# A nanobody against holo-[acyl-carrier-protein] synthase

The target is bacterial holo-[acyl-carrier-protein] synthase.

Target sequence: MEIGVDIVEIDRIKKAVNNENFIRKIFTKEEINSIKQKKGESLYRHVAGRFAAKEAVSKVLGTGIGFFRWKDIEILPDKFGKPVVRLYGKALELAESRGFTRLLVSISHCRDYAVAFSMAEGGVKDESGKSFDDEADRQEGH

Starting nanobody, numbered sequentially along the chain: QVQLVESGGGLVQVGGSLRLSCVVSGSISDYDSIGWYRQAPGKRREMVADIVIPDFYRYAGSVKGRFTISRDNAKKTSYLQMNNVKPEDTGVYYCRLNDDEIYWGQGTQVTVSS

The predicted pose of the binder on its target:
Amino acid sequence: MEIGVDIVEIDRIKKAVNNENFIRKIFTKEEINSIKQKKGESLYRHVAGRFAAKEAVSKVLGTGIGFFRWKDIEILPDKFGKPVVRLYGKALELAESRGFTRLLVSISHCRDYAVAFSMAEGGVKDESGKSFDDEADRQEGH
Amino acid sequence: QVQLVESGGGLVQVGGSLRLSCVVSGSISDYDSIGWYRQAPGKRREMVADIVIPDFYRYAGSVKGRFTISRDNAKKTSYLQMNNVKPEDTGVYYCRLNDDEIYWGQGTQVTVSS
């Protein structure tokens, strides 16, 4: 089992989010579509949360973001709005080489910060030995 | 073809300073991410400092306040100023450029001794 956490100041995102090169570098096409209609503080919080989530996932993978592109980690909401991780490219290869079967992420924010937590399942942690199972409804309690 | 060449590594005493340089042989944009990563013996390569775009910098928590990344686009060069170095800063330091492709330099060794 591997865990990762990251925290991001939302104010740092405000300046960057208006730069198309930043957005295109960090986010996949589908992620960009998911934030296309957001404005102001809602946009800043959403982008900060996703940035923190990609950082947290990269720490779970053990390398940080260095060996793969930001876009190799995709975070999109499911039908209930819960963030779901999908990996591509080098990030996927690394997760597979480590035997990870599932990557989870949870995102929370306040006025000034966004925080993301990530956890990998699989490999030697594939049995249900954790004291809780899916982390599914705990995001709001962060 | 883009090539990255690091220099400035070597032996430095605890508490001392060292400046690493990374020269890019191709075109470089202000918006291409450039950063420094390091690998200690027996450990994975980790981010040290990164300029994601102008005015958006990342530092590893272990180096905040001690290391400073900068770039000079006219010289196509990135710098890592390492101050107040510690034994745990020992490792091979790699320059990385990310412009939709990822490029690495060959690395430069930094060894911190007491």

All structures and effects on binding here are computed, reflecting a model's assessment of the interface rather than any measurement.

## CDR2 and the neighbouring loops

Round 1 makes S33→A, R58→K and I102→L in the starting nanobody. In CDR2, R58 forms a salt bridge with target E55 and rests against target W70. S33 in CDR1 grazes target K25, and I102 in CDR3 leans on target F68. The variant underperforms in silico, so the start remains the incumbent, the best design so far. No reliable pose emerges. Lysine keeps the charge but may lack arginine's reach and flat face, though either companion substitution could be responsible.

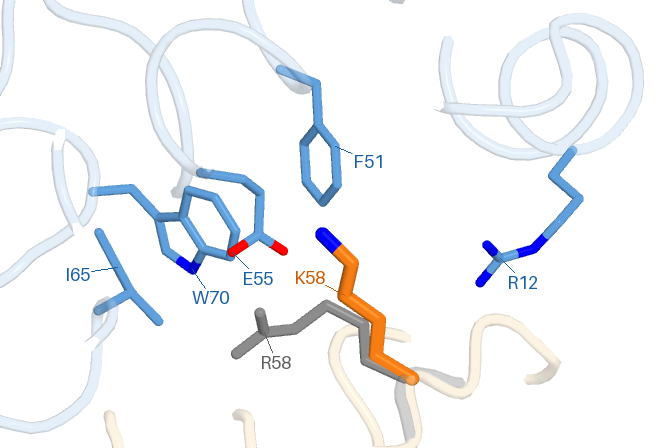
R58→K overlaid on the incumbent's pose, with the old side chain gray, the new one orange, and target residues including E55 and W70 blue. In every panel, a dashed line is a polar contact in that particular model; the discussion ignores those that don't recur across predictions.

Round 2 combines D32→S, R58→F, D99→E and D100→R. Binder D32 and D99 only brush target K25, while R58 and D100 pair with target E55 and K71, respectively. Predicted binding is much weaker, and the nanobody cannot be placed confidently. Neither salt bridge could survive this chemistry, a plausible cause.

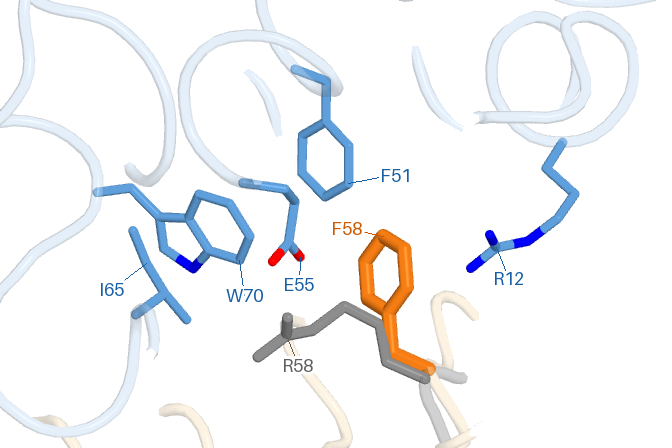
R58→F beside target R12, E55 and W70.

In round 3, D55→Y alters a CDR2 residue with no steady partner, and R96→P replaces a CDR3 arginine hydrogen-bonded to the backbone of target G66. The modelled interface deteriorates, leaving the pose uncertain. Proline cannot donate that bond and may also distort the loop.

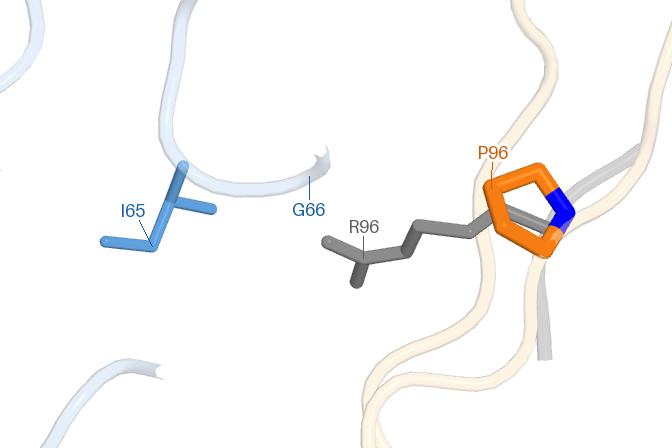
R96→P near target I65 and G66.

Round 4 tries Y31→R, I53→L and Y57→H. Y31 lies against target N19 and N21, I53 against target A16 and F22, and the backbone of Y57 bonds to target R12. Predicted binding weakens. With no dependable pose, the contacts cannot say which substitution matters.

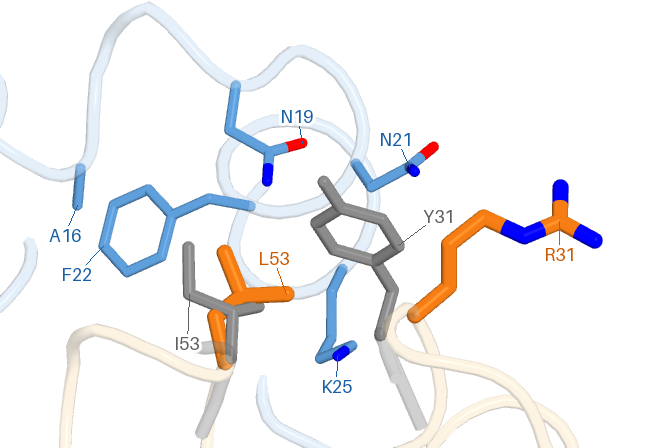
I53→L and Y31→R with target A16, N19, N21 and F22.

Round 5 pairs D32→F, at the fringe of target K25, with R58→F, at the contact with target E55 and W70. The modelled interface deteriorates sharply and has no settled geometry. Phenylalanine might lie against tryptophan, but it offers glutamate no countercharge.

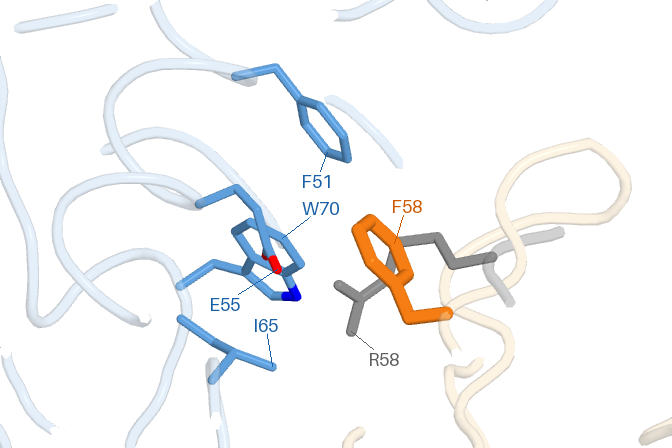
R58→F among target F51, E55, I65 and W70.

Round 6 brings Y57→R, R58→N and D99→F, at residues that respectively bond to target R12, pair with target E55 and skim target K25. The design underperforms badly in silico. Its pose is unresolved, but short, neutral asparagine seems a poor stand-in for the arginine.

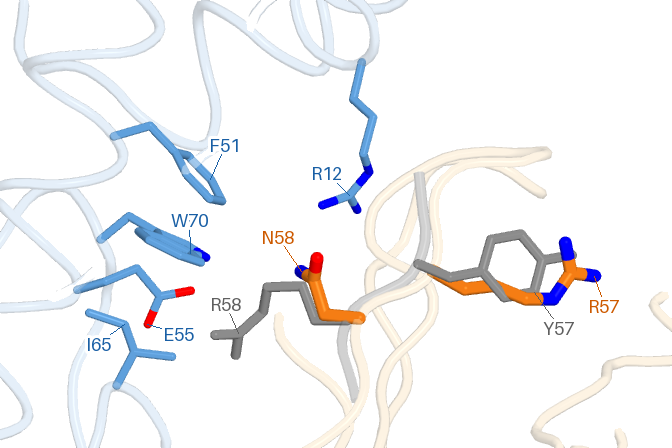
R58→N and Y57→R overlaid on the incumbent's pose, near target R12, E55 and W70.

Round 7 changes two marginal contacts through V52→M and D99→L. V52 in CDR2 just reaches target F22, K25 and I26, and D99 just reaches that same lysine. Predicted binding is weaker, and the start is still the incumbent. No trustworthy pose shows whether flexible methionine fits poorly or the lost negative charge matters.

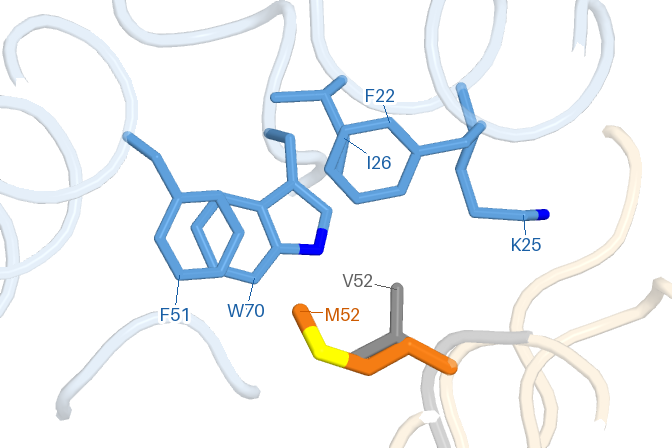
V52→M overlaid on the incumbent's pose, with target F22, K25 and I26.

## The polar rim and the aromatic patch

Round 8 makes Y31→D, N98→E and I102→V. Y31 covers target N19 and N21, N98 makes a backbone hydrogen bond to target K25, and I102 touches target F68. The variant outperforms the start in silico and becomes the incumbent.

Binder D31 now hydrogen-bonds to target N21, and E98 keeps the backbone bond while meeting target R69. The smaller V102 makes only glancing contacts, but binder R96 gains a bond to the backbone of target F68, and binder I53 reaches target K25. Acidic side chains probably suit this polar, positively charged surface, although no single substitution can take the credit.

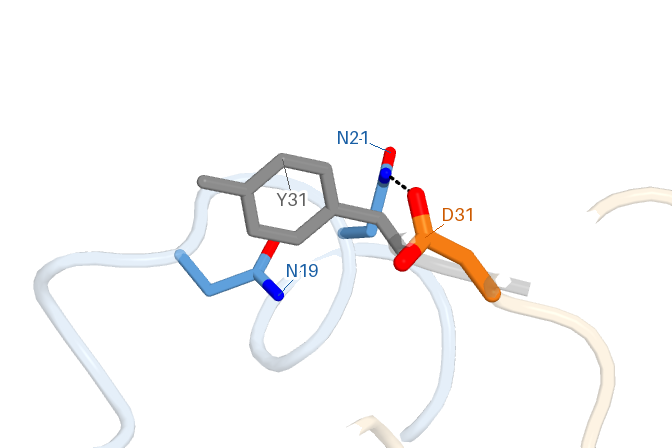
Y31→D beside target N19 and N21.

Round 9 adds V52→L and E101→R. V52 lightly touches target K25, I26 and W70, while E101 in CDR3 has no lasting contact. The modelled interface improves, and both substitutions carry forward.

L52 nestles among target F22, I26, F51 and W70 and makes a backbone bond to target K25. Binder S33 trades packing for a hydrogen bond to that lysine, and framework R44 meets target T63, while binder R45 loses target F67 and R96 loses its bond to target F68. Since R101 finds no partner, better filling of the hydrophobic patch is the likelier explanation. Given the methionine variant, leucine's branched shape may count as well as its size.

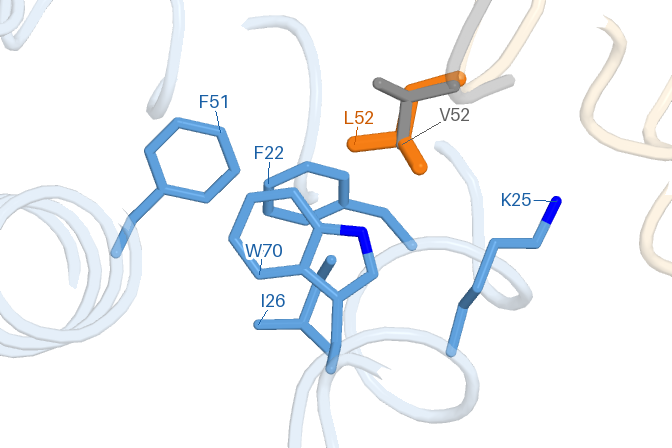
V52→L among target F22, I26, F51 and W70.

Round 10 applies R58→D and R96→K to the arginines that engage target E55 and the backbone of target G66. Predicted binding is far weaker, with no convincing placement. Aspartate would presumably repel the glutamate, and lysine offers fewer hydrogen-bonding options than arginine.

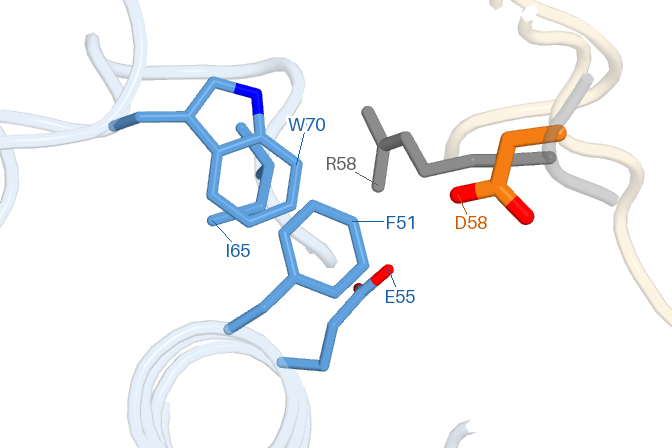
R58→D near target F51, E55 and W70.

In round 11, S29→D changes a CDR1 residue without a regular partner, and I53→S shortens a side chain lying across target A16, N19 and F22. The pair underperforms in silico. D29 hydrogen-bonds to target N21, but S53 retains only target F22. Several peripheral contacts revert to their state before round 9, and binder L52 loses target I26. The lost hydrophobic packing probably outweighs the new bond.

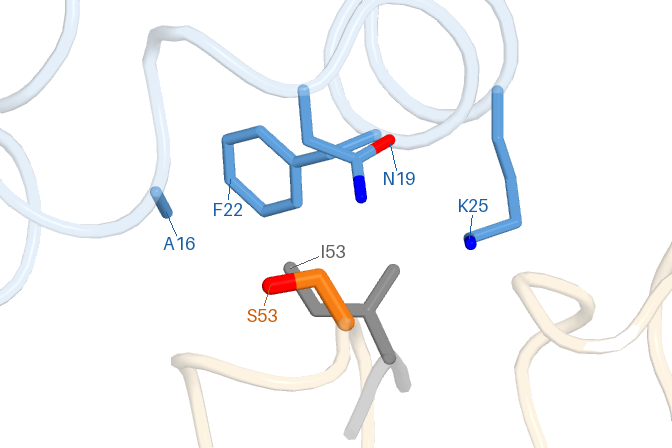
I53→S with target A16, N19 and F22.

Round 12 combines L52→E, I53→T, F56→Y and R96→K. The three CDR2 residues surround target F22, with F56 also touching target R12, I13, A16 and F51, while R96 holds target G66. The modelled interface deteriorates severely. No firm pose is available, but burying glutamate among aromatic rings would be costly, and tyrosine's hydroxyl might add to the penalty.

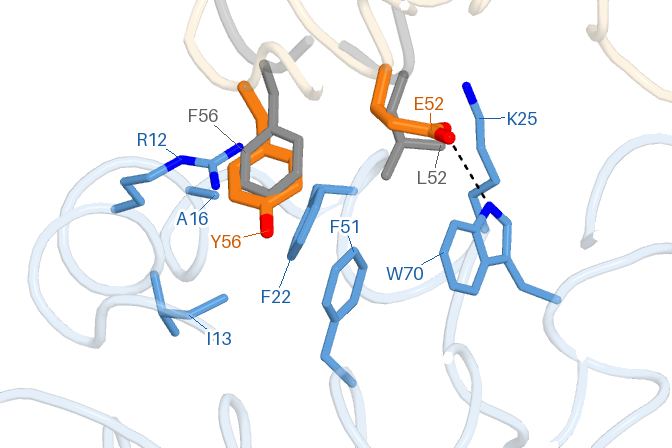
F56→Y and L52→E amid target I13, F22, F51 and W70.

Round 13 couples I53→S, at the contact with target A16, N19 and F22, to D99→S, at a residue currently lacking a steady partner. Predicted binding is weaker. The pose shifts, S53 again keeps only target F22, and S99 stays unengaged. Binder R44 picks up target G62, but hydrogen bonds disappear from binder D31 to target N19 and from binder S33 and L52 to target K25. Trimming the isoleucine again seems to go uncompensated.

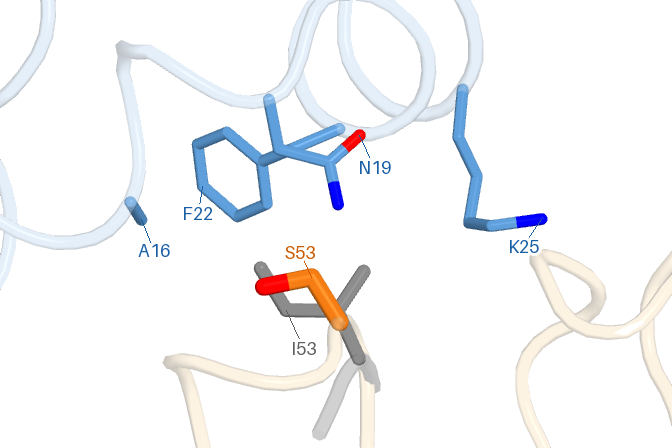
I53→S near target A16, F22 and K25.

Round 14 makes L52→F, F56→R, R96→H and E98→W. L52 and F56 share target F22 and F51, R96 bonds to target G66, and E98 now only skims target R69. The variant underperforms heavily in silico and cannot be positioned reliably. Crowding at 52, a buried charge at 56 and shorter reach at 96 are all possible causes.

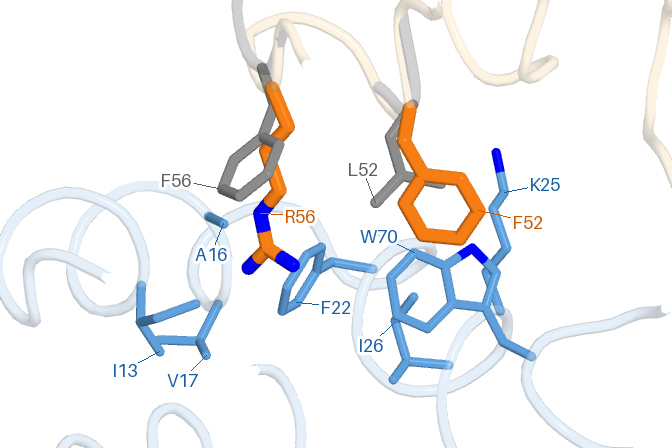
L52→F and F56→R overlaid on the incumbent's pose, near target I13, F22, I26 and W70.

## Around target K25 and the G66–R69 loop

Round 15 brings together S29→D, S33→P, I53→S and Y57→I. S29 has no steady contact, S33 hydrogen-bonds to target K25, I53 spans target A16, N19 and F22, and Y57 bonds through its backbone to target R12. Predicted binding is stronger, and all four enter the incumbent.

In a shifted pose, D29 forms salt bridges with target R24 and K25. Binder D32 also pairs with that lysine, and P33 lies against it. I57 preserves the backbone bond, while S53 touches only target F22. Framework R44 moves from target T63 to G62, binder R45 regains target F67, and binder D31 gives up bonds to target N19 and K25.

Round 11 made S29→D and I53→S alone on the same parent, so the difference lies with S33→P, Y57→I or both. Perhaps proline shapes CDR1 so that its aspartates reach the target's basic side chains.

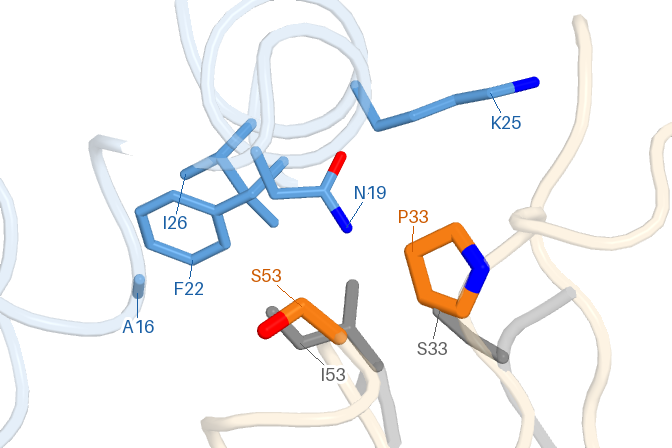
I53→S and S33→P with target F22, K25 and I26.

Round 16 tries P33→E, R96→F and D100→Q. P33 rests on target K25, R96 bonds to the backbone of target G66 and F68, and D100 grazes target R69. The modelled interface deteriorates greatly, and the pose becomes doubtful. Phenylalanine's side chain cannot donate hydrogen bonds, which may explain part of the loss.

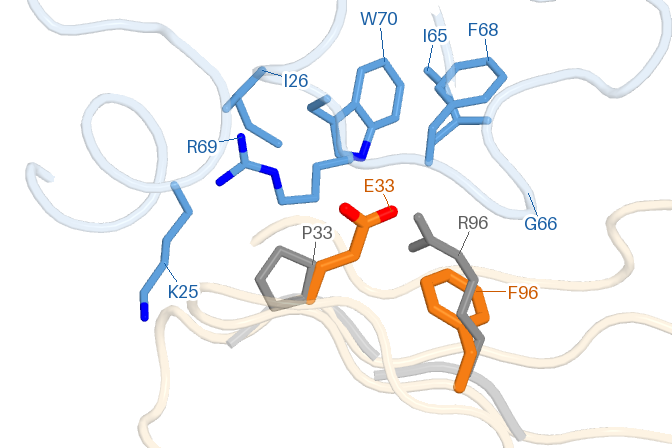
R96→F and P33→E overlaid on the incumbent's pose, with target K25, G66 and F68.

Round 17 makes D31→P, S53→Y, E98→W and V102→L. D31 bonds to target N21 and S53 touches target F22. E98 meets target R69 and bonds to the backbone of target W70, while V102 contacts target F68 and R69. Predicted binding is much weaker. Without a credible pose, lost polar bonds and crowding by three larger side chains remain only suspects.

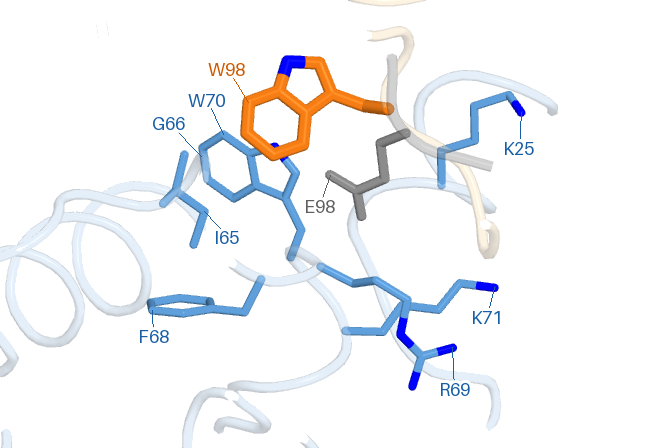
E98→W near target K25, R69 and W70.

## The interface as a whole

The best design is that of round 15, which also carries the substitutions of rounds 8 and 9. It far outperforms the start in silico, and its interface is confidently predicted.

Final sequence: QVQLVESGGGLVQVGGSLRLSCVVSGSIDDDDPIGWYRQAPGKRREMVADILSPDFIRYAGSVKGRFTISRDNAKKTSYLQMNNVKPEDTGVYYCRLEDDRVYWGQGTQVTVSS

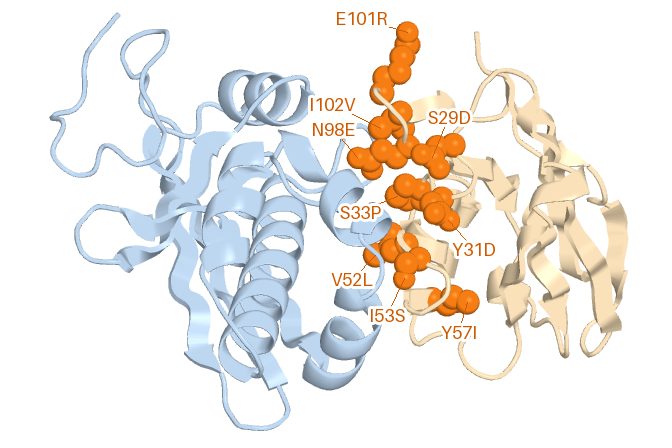
The final complex, with the target pale blue, the binder pale orange, and side chains that differ from the start as orange spheres.

The predictions favor a hydrophobic centre, with binder L52 and F56 against target F22 and F51, supported by two arginines. Binder R58 pairs with target E55, and R96 bonds to the backbone of target G66 and F68, along a loop also covered by framework Y37, R45 and W104. Every variant replacing either arginine underperforms in silico, even with lysine, although each carries other substitutions too.

At the rim, the models favor acidic side chains: binder D29, D32 and D99 around target K25, D31 at target N21, and E98 beside target R69. Position 57 bonds through its backbone and accepts tyrosine or isoleucine. Position 53 appears to prefer isoleucine, with serine succeeding only alongside D29, P33 and I57. The predictions argue against charges at 52 or 56 and, more tentatively, bulky aromatics at 52, 53 or 98.